Client: My target is PTS glucose transporter subunit IIA from Micrococcales. Its site combines a hydrophobic patch with histidines and acidic loops.

Target sequence: MPDILSPLVGTVLPLSAVPDPLFAQGAMGPGVAIDPPADVVDAVAPIDGTLLQVFPHAFVVVADDGLAVLVHLGLDTVQLQGQGFTAFAAKGDRVSAGTPVIAYDVPAIRAAGLSSVVSVVVLERSADEVTVVGAEGADVLPGARLLSV

Starting minibinder: ERRRRRRRYSFEVFLARDDNGRYYVFISFDGNYPRSNVSVKYYKEGDNAYFIFYELDEDGRRTDNYDEYRAYFDDDDDPVVELIARRRR

Predicted starting complex, target first:
Amino acid sequence: MPDILSPLVGTVLPLSAVPDPLFAQGAMGPGVAIDPPADVVDAVAPIDGTLLQVFPHAFVVVADDGLAVLVHLGLDTVQLQGQGFTAFAAKGDRVSAGTPVIAYDVPAIRAAGLSSVVSVVVLERSADEVTVVGAEGADVLPGARLLSV
Amino acid sequence: ERRRRRRRYSFEVFLARDDNGRYYVFISFDGNYPRSNVSVKYYKEGDNAYFIFYELDEDGRRTDNYDEYRAYFDDDDDPVVELIARRRR
């Protein structure tokens, strides 16, 4: 049973705390949120797999068995047109859990007046199929256990 | 006329197929979306993904008032999100 690992440093929050109804209500799937520190931090792959999609502010890793995890950096951050983000990897790349994908400049996002919260969502799964193992309020490093499928 | 809609009212869309033909979609609102008093339902049907935003009543229950959107790849493989139904009573 694979674990989904934290893609970045921060404090674990319930996904319901994200101020966007698509995330907060689990419309795309269950998951958690992470409140990052005011630093430039790397967002890393949360599972082994292939980068199904990479945008400046978000990426999806899909495992060989179809498990897909979305990592979305901030809210409304597409409007920054890549400012505050630097890609280390591209769509189609094979990655291992812990491989850096995007450098996330949290101070830049906050200075733009946008939420810096990170959403980690297990796509195409019901809440019954996913267990939150990262304790709410816990501080995590990349690679800490976050979700179990 | 040649101008596309401003980002504050558009969707951010992730649409992709894996090597086995499994198809994934994620849609997020870009900019100012009225976020109070709504419930969101998502489902897939064929090559389309659907999001339904139901207005909630004072008790937090879904009403018959909603906006429904369809997301898909167009002929150029670009993601498209369009309003396909709206009910207001």
């Amino acid at each position: 049973m694979p674990d989904i690992l934290s893609p970045l440093v921060g404090t674990v929050l319930p996904l319901s705390a994200v101020p966007d109804p698509l995330f907060a209500q689990g419309a795309m799937g269950p998951g958690v949120a992470i409140d990052p520190p005011a630093d430039v931090v790397d967002a890393v792959a949360p599972i082994d797999g292939t980068l199904l999609q990479v945008f400046p502010h978000a990426f999806v890793v899909v495992a060989d068995d179809g498990l897909a995890v979305l990592v979305h950096l901030g809210l409304d951050t597409v409007q920054l047109q890549g400012q505050g983000f630097t890609a280390f990897a591209a769509k189609g790349d094979r990655v291992s859990a812990g491989t850096p994908v995007i450098a996330y400049d949290v101070p830049a996002i906050r200075a733009a007046g946008l939420s810096s919260v990170v959403s980690v969502v297990v796509l195409e799964r019901s809440a019954d199929e996913v267990t939150v193992v990262g304790a709410e309020g816990a501080d995590v490093l990349p690679g800490a256990r976050l979700l179990s499928v | 006329e040649r101008r596309r809609r401003r980002r504050r009212y558009s969707f951010e869309v992730f649409l992709a197929r894996d090597d086995n033909g499994r198809y994934y979609v994620f849609i997020s609102f870009d900019g100012n979306y009225p976020r109070s008093n709504v419930s969101v339902k998502y489902y897939k049907e064929g090559d389309n993904a659907y999001f339904i935003f139901y207005e909630l009543d004072e008790d937090g229950r879904r009403t018959d008032n909603y906006d429904e959107y369809r997301a898909y790849f167009d002929d150029d493989d670009d993601p498209v999100v369009e309003l396909i139904a709206r009910r207001r009573r």

Consultant: Every structure and binding effect here is computed, not measured. The binder's strands cover target L22, L52, F55 and L70, with D20, D76 and E124 offering charged contacts. Mutations always belong to the binder, and each variant is compared with the baseline, the best design so far.

Client: What does R35→K do?

Consultant: This loop arginine forms salt bridges with target D20 and D76 and a hydrogen bond to the P19 backbone. The mutation is expected to enhance affinity and enters the baseline. Lysine gives up the backbone bond but keeps both bridges and rests against D20, so the charge probably matters most.

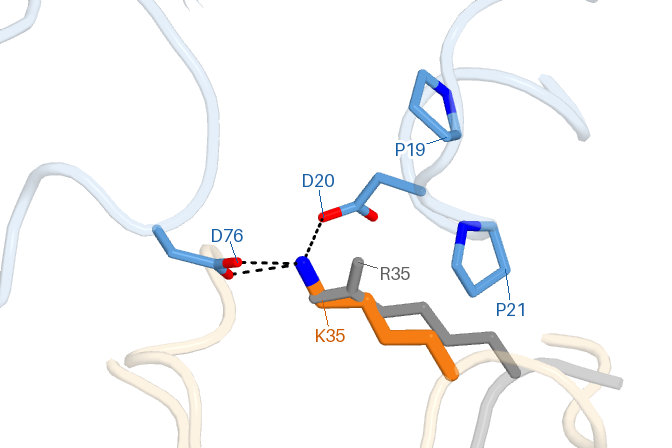
R35→K, with the old side chain gray, the new one orange, and target P19, D20 and D76 blue. In every panel, a dashed line is a polar contact in that particular model; a bond that most other predictions lack is treated as absent in the text.

Client: And F29→A, G31→K, V38→S and F51→M?

Consultant: F29 covers target D20, P21 and L22, and V38 meets P21 and Q25. G31 grazes target D76 and Q79, as F51 does M28. The predicted loss is large. K31 engages target D76 and Q79, but the other substitutions strip away hydrophobic contact, which plausibly outweighs that.

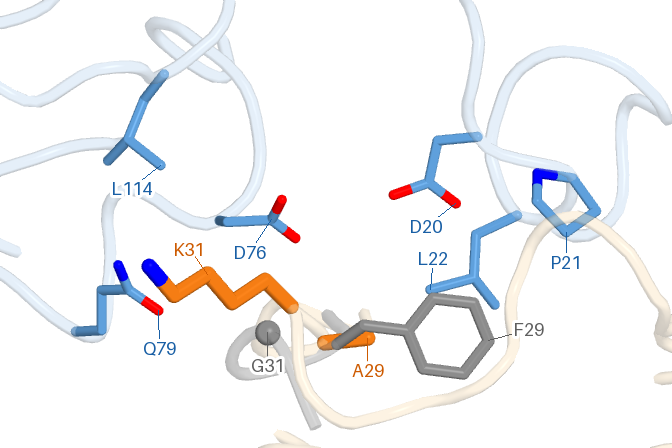
F29→A and G31→K near target P21, L22, D76 and Q79.

Client: How about S39→P with V40→A?

Consultant: Both strand 3 residues hydrogen-bond to target Q25, V40 through its backbone, and the valine also touches L22 and A27. The pair is expected to reduce affinity sharply. No reliable complex emerges. Proline may distort the strand, while alanine offers less surface for packing.

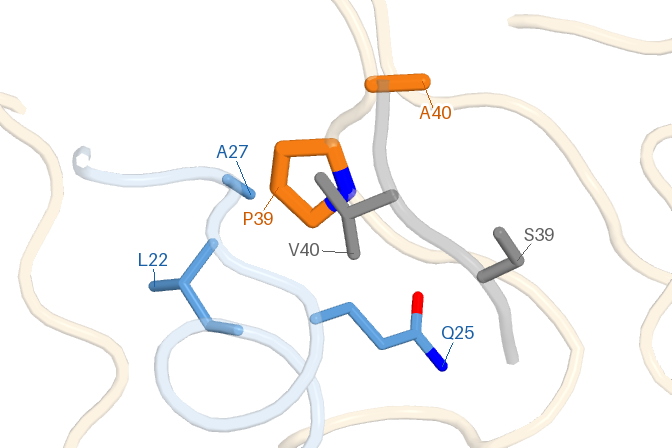
S39→P and V40→A beside target L22, Q25 and A27.

Client: What about F26→Y alone?

Consultant: F26, on strand 2, nestles against target F55, V60 and L70. This is a predicted loss. Tyrosine keeps the same partners, so the contacts don't explain it, though its hydroxyl may be costly to bury in such nonpolar surroundings.

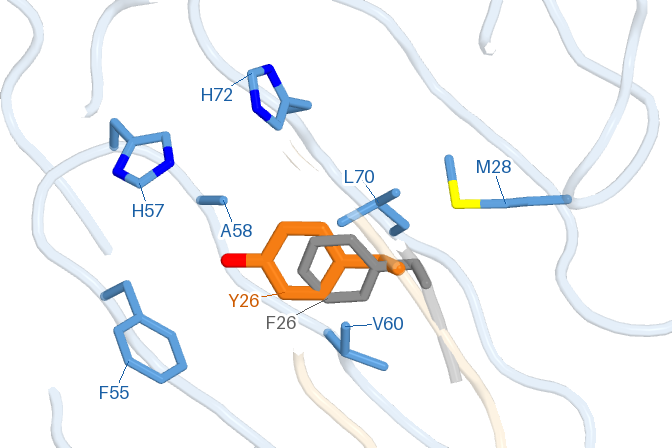
F26→Y among target F55, V60 and L70.

Client: What happens with R17→K, Y24→R and Y42→W?

Consultant: R17 skims target L52. Y24 lies on target L52, V62 and A68 and bonds to the G66 backbone, while Y42 hydrogen-bonds to target E124. A large loss is predicted, and the binder shifts. R24 gains a salt bridge to target E124 but leaves V62 and A68, and W42 bonds to target A27 instead. The added charge apparently cannot replace the tyrosines' fit.

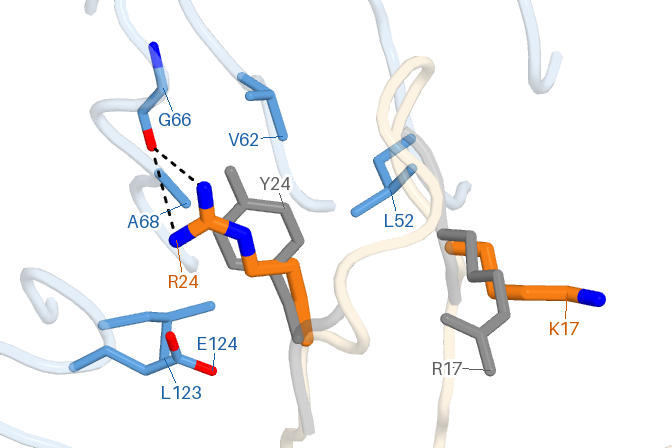
Y24→R and R17→K near target L52, V62, A68 and E124.

Client: And E12→D, A16→S, R22→S and G31→R?

Consultant: E12 and G31 make only faint contact, A16 touches target L52 and Q53, and R22 bonds to the target backbone at D64 and D65. Together they are expected to reduce affinity. S16 adds a hydrogen bond to target Q53 and R31 reaches Q79, but S22 loses the backbone bonds, one possible cause.

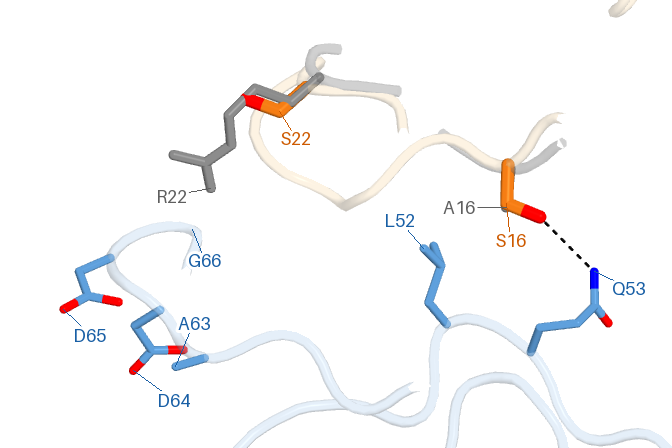
A16→S and R22→S with target L52, Q53, D64 and D65.

Client: What if F26→L comes with Y42→S?

Consultant: F26 occupies the target's F55, V60 and L70 patch, and Y42 bonds to target E124. The prediction is a steep loss. L26 touches only target Q53 and V60, and S42 lacks the E124 bond. Both replacements seem too short for their roles.

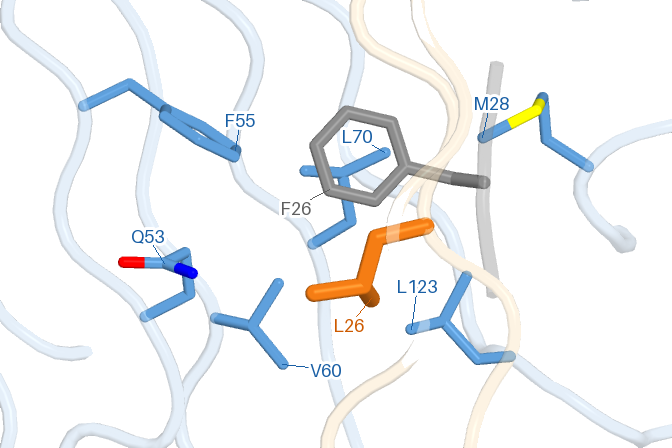
F26→L against target Q53, F55, V60 and L70.

Client: How does F51→L fare?

Consultant: F51, on strand 4, only brushes target M28. Leucine is expected to reduce affinity. It makes no lasting target contact, but so small a difference explains little. The ring may support neighboring binder side chains.

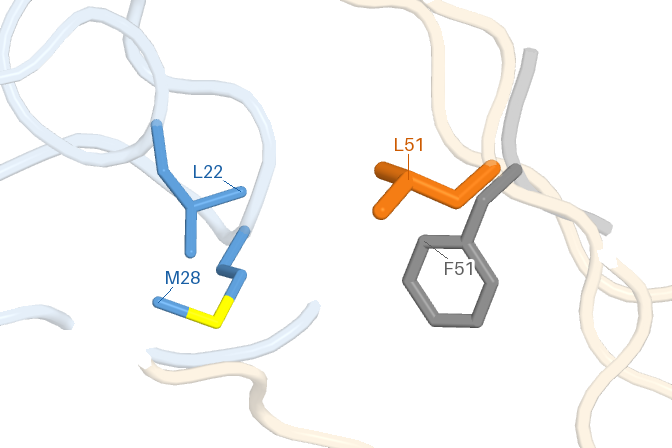
F51→L near target L22 and M28.

Client: And V25→Q with V40→A?

Consultant: V25 lightly contacts target L123 and E124, while V40 meets target L22, Q25 and A27. This variant brings a large predicted loss, and its placement is uncertain. That happens in both variants containing V40→A, which casts suspicion on the alanine without isolating it.

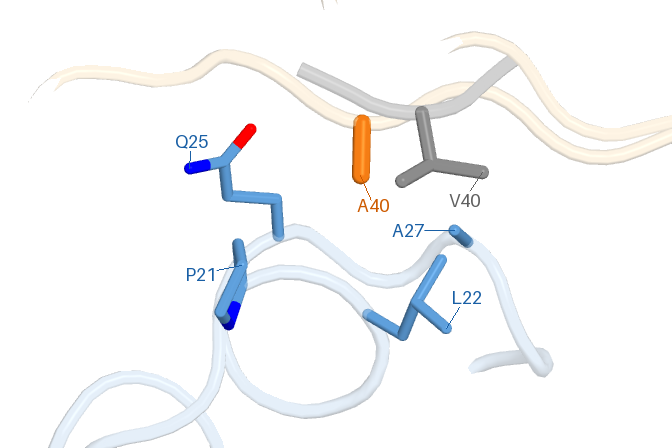
V40→A beside target L22, Q25 and A27.

Client: What about L15→E, Y23→N and V25→P?

Consultant: L15 grazes target Q53, and the other two graze target E124. The set is expected to reduce affinity. P25 presses on that glutamate, but binder I27 and V40 leave target L22, and F29 leaves target P21. Proline may disturb strand 2 and its neighbors.

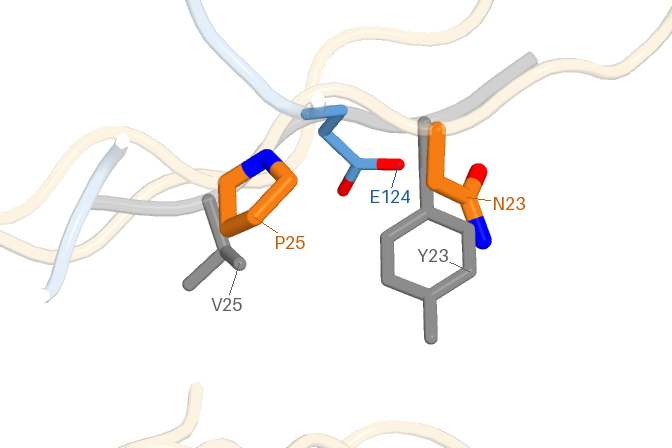
V25→P and Y23→N near target E124.

Client: What comes of I27→L, P34→D, Y42→S and K44→M?

Consultant: I27 touches target L22 and M28, and P34 has no regular partner. Y42 hydrogen-bonds to target E124, with which K44 forms a salt bridge. The predicted loss is severe. There is no dependable arrangement to inspect, but removing both polar partners of E124 may contribute.

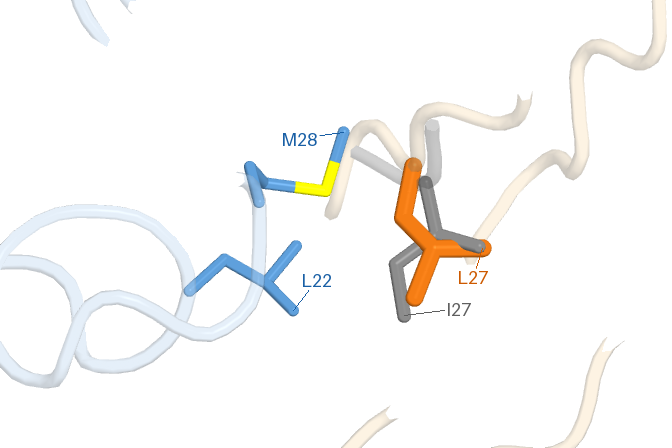
I27→L beside target L22 and M28.

Client: And I27→L with S28→E?

Consultant: On strand 2, I27 rests on target L22 and M28, while S28 hardly reaches target L22 and H72. The pair gives a predicted gain and is carried forward. L27 keeps the same partners, while E28 hydrogen-bonds to target H57 and H72 and touches V78. Glutamate's reach and hydrogen-bond acceptors probably suit the histidines, though its effect isn't isolated.

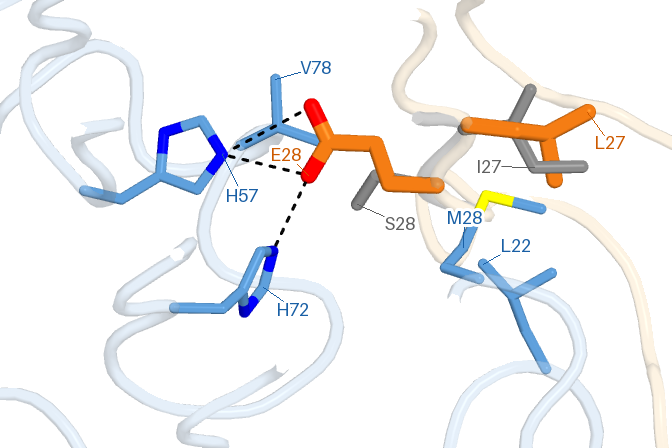
S28→E and I27→L with target L22, M28, H57, H72 and V78.

Client: How about E12→I, F14→N and S36→E?

Consultant: Only F14, on strand 1, has a consistent partner, target F55. This variant is expected to enhance affinity and becomes the baseline. I12 now packs against target V78, N14 retains the F55 contact, and E36 stays free. The new hydrophobic pairing is a plausible contributor.

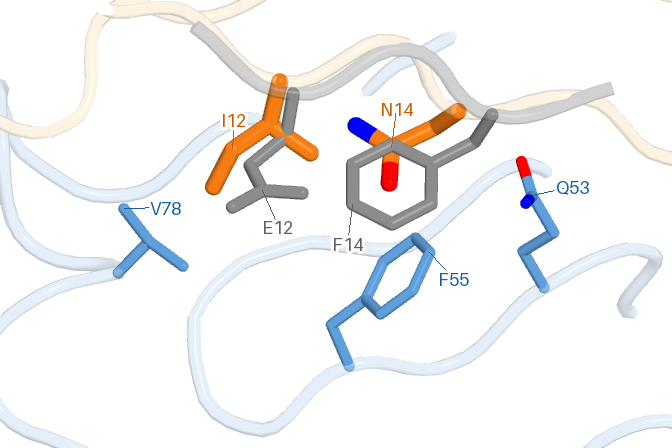
F14→N and E12→I near target Q53, F55 and V78.

Client: What do L15→H, K35→Y and V38→A do?

Consultant: L15 skims target Q53, K35 bridges target D20 and D76, and V38 meets target P21 and Q25. They are expected to reduce affinity greatly. H15 gains a backbone bond to target Q53, but Y35 forfeits both salt bridges and A38 leaves target P21. Losing hold of that acidic region likely hurts.

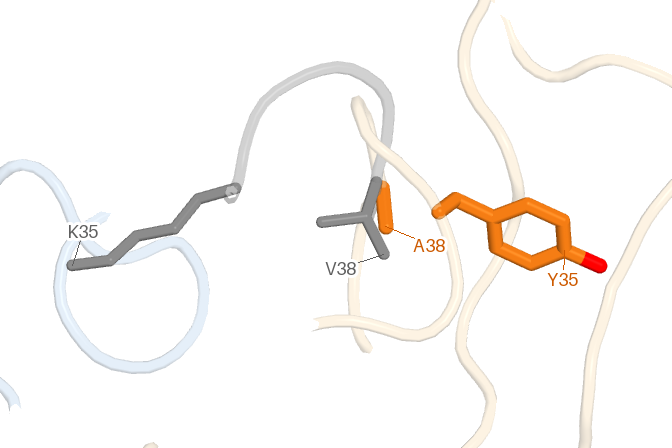
K35→Y and V38→A, with the old binder overlaid on the new pose and no target residue near enough to draw.

Client: And F26→L with K44→M?

Consultant: F26 sits on target F55, V60 and L70, and K44 pairs with target E124. The result is a large predicted loss. L26 gives up target V60, and neutral M44 scarcely meets the glutamate. Thinner packing, the missing salt bridge or both could be responsible.

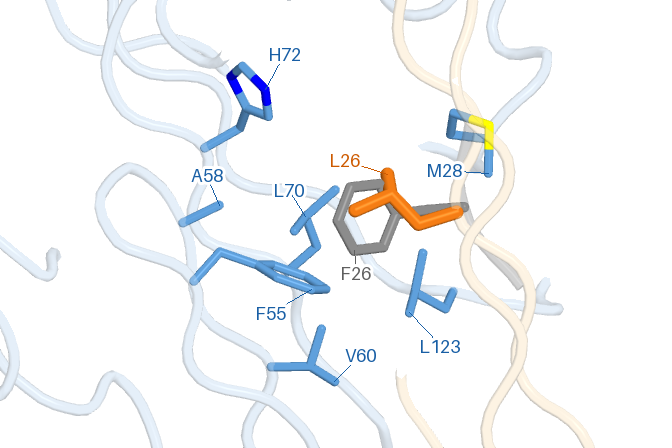
F26→L among target F55, V60 and L70.

Client: What about A16→S, Y23→V, K44→M and Y66→F?

Consultant: A16 touches target L52 and Q53, K44 bridges to target E124, and neither tyrosine makes sustained contact. A gain is predicted, so all four join the baseline. S16 adds a hydrogen bond to target Q53, which may help, and M44 lies against target E124. That salt bridge appears dispensable, pointing toward F26→L as the previous variant's main problem.

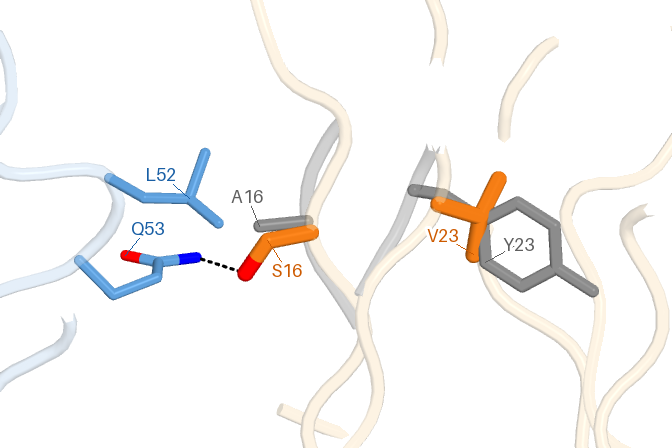
A16→S and Y23→V with target L52 and Q53.

Client: How do E1→L, F26→M, F29→D and Y42→W fare?

Consultant: E1 brushes target F55 and V78, and F26 fills the hydrophobic patch. F29 covers target D20 through L22, and Y42 contacts target A27, M28 and E124. This set is expected to reduce affinity substantially. D29 lands near target D20 and D76, where like charges probably repel. M26 also leaves target V60, and W42 loses the hydrogen bond to target E124.

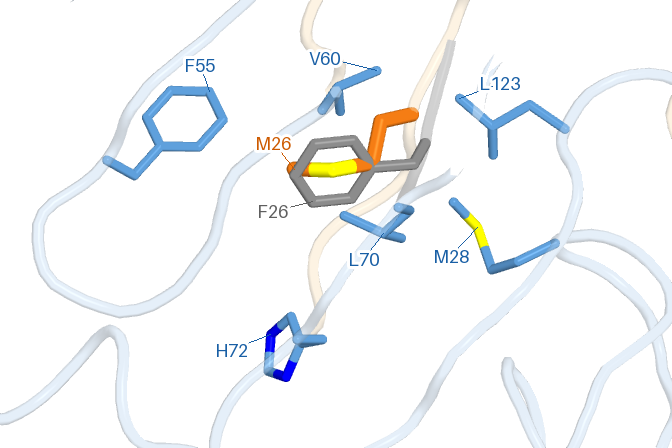
F26→M near target M28, F55, V60 and L70.

Client: And R7→G, Y24→F and Y42→S?

Consultant: R7 has no stable partner. Y24 covers target L52, V62 and A68 and bonds to G66, while Y42 meets target A27, M28 and E124. The outcome is a predicted loss. F24 keeps its packing without the hydrogen bond, and S42 retains only target A27, suggesting that one or both tyrosines are worth keeping.

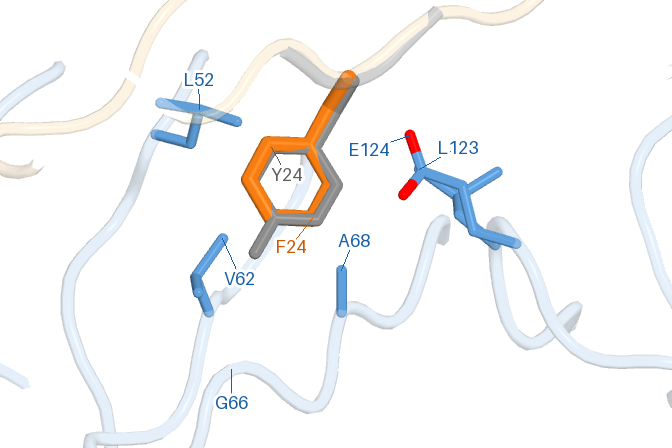
Y24→F beside target L52, V62, G66 and A68.

Client: Which design comes out best overall?

Consultant: The one carrying E12→I, F14→N, A16→S, Y23→V, I27→L, S28→E, R35→K, S36→E, K44→M and Y66→F. It shows a large predicted gain over the start, with a confidently modelled interface.

Final sequence: ERRRRRRRYSFIVNLSRDDNGRVYVFLEFDGNYPKENVSVKYYMEGDNAYFIFYELDEDGRRTDNFDEYRAYFDDDDDPVVELIARRRR

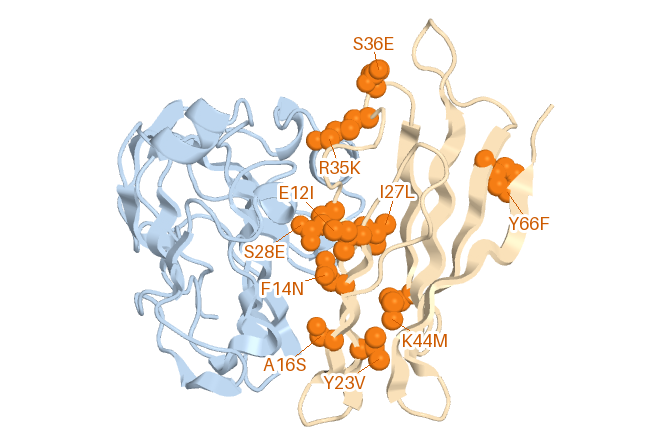
The final complex, with the target pale blue, the binder pale orange and side chains that differ from the start as orange spheres.

Client: So what does this target want from a binder?

Consultant: The predictions favor an aromatic center with polar contacts around it. Single mutations support phenylalanine over tyrosine at binder position 26, facing target F55, V60 and L70, phenylalanine over leucine at 51, and lysine over arginine at 35, between target D20 and D76.

Combined mutations give less certain support for the rest. They favor tyrosines at 24 and 42, which pack while bonding to target G66 and E124, respectively. Binder positions 27, 29, 38 and 40 should stay hydrophobic around target P21 and L22. Glutamate at 28 appears to suit target H57 and H72, isoleucine at 12 suits V78, and serine at 16 suits Q53.

The predictions discourage shrinking those aromatics or valines, putting proline in the contacting strands, and placing negative charge at binder position 29, next to the target's aspartates.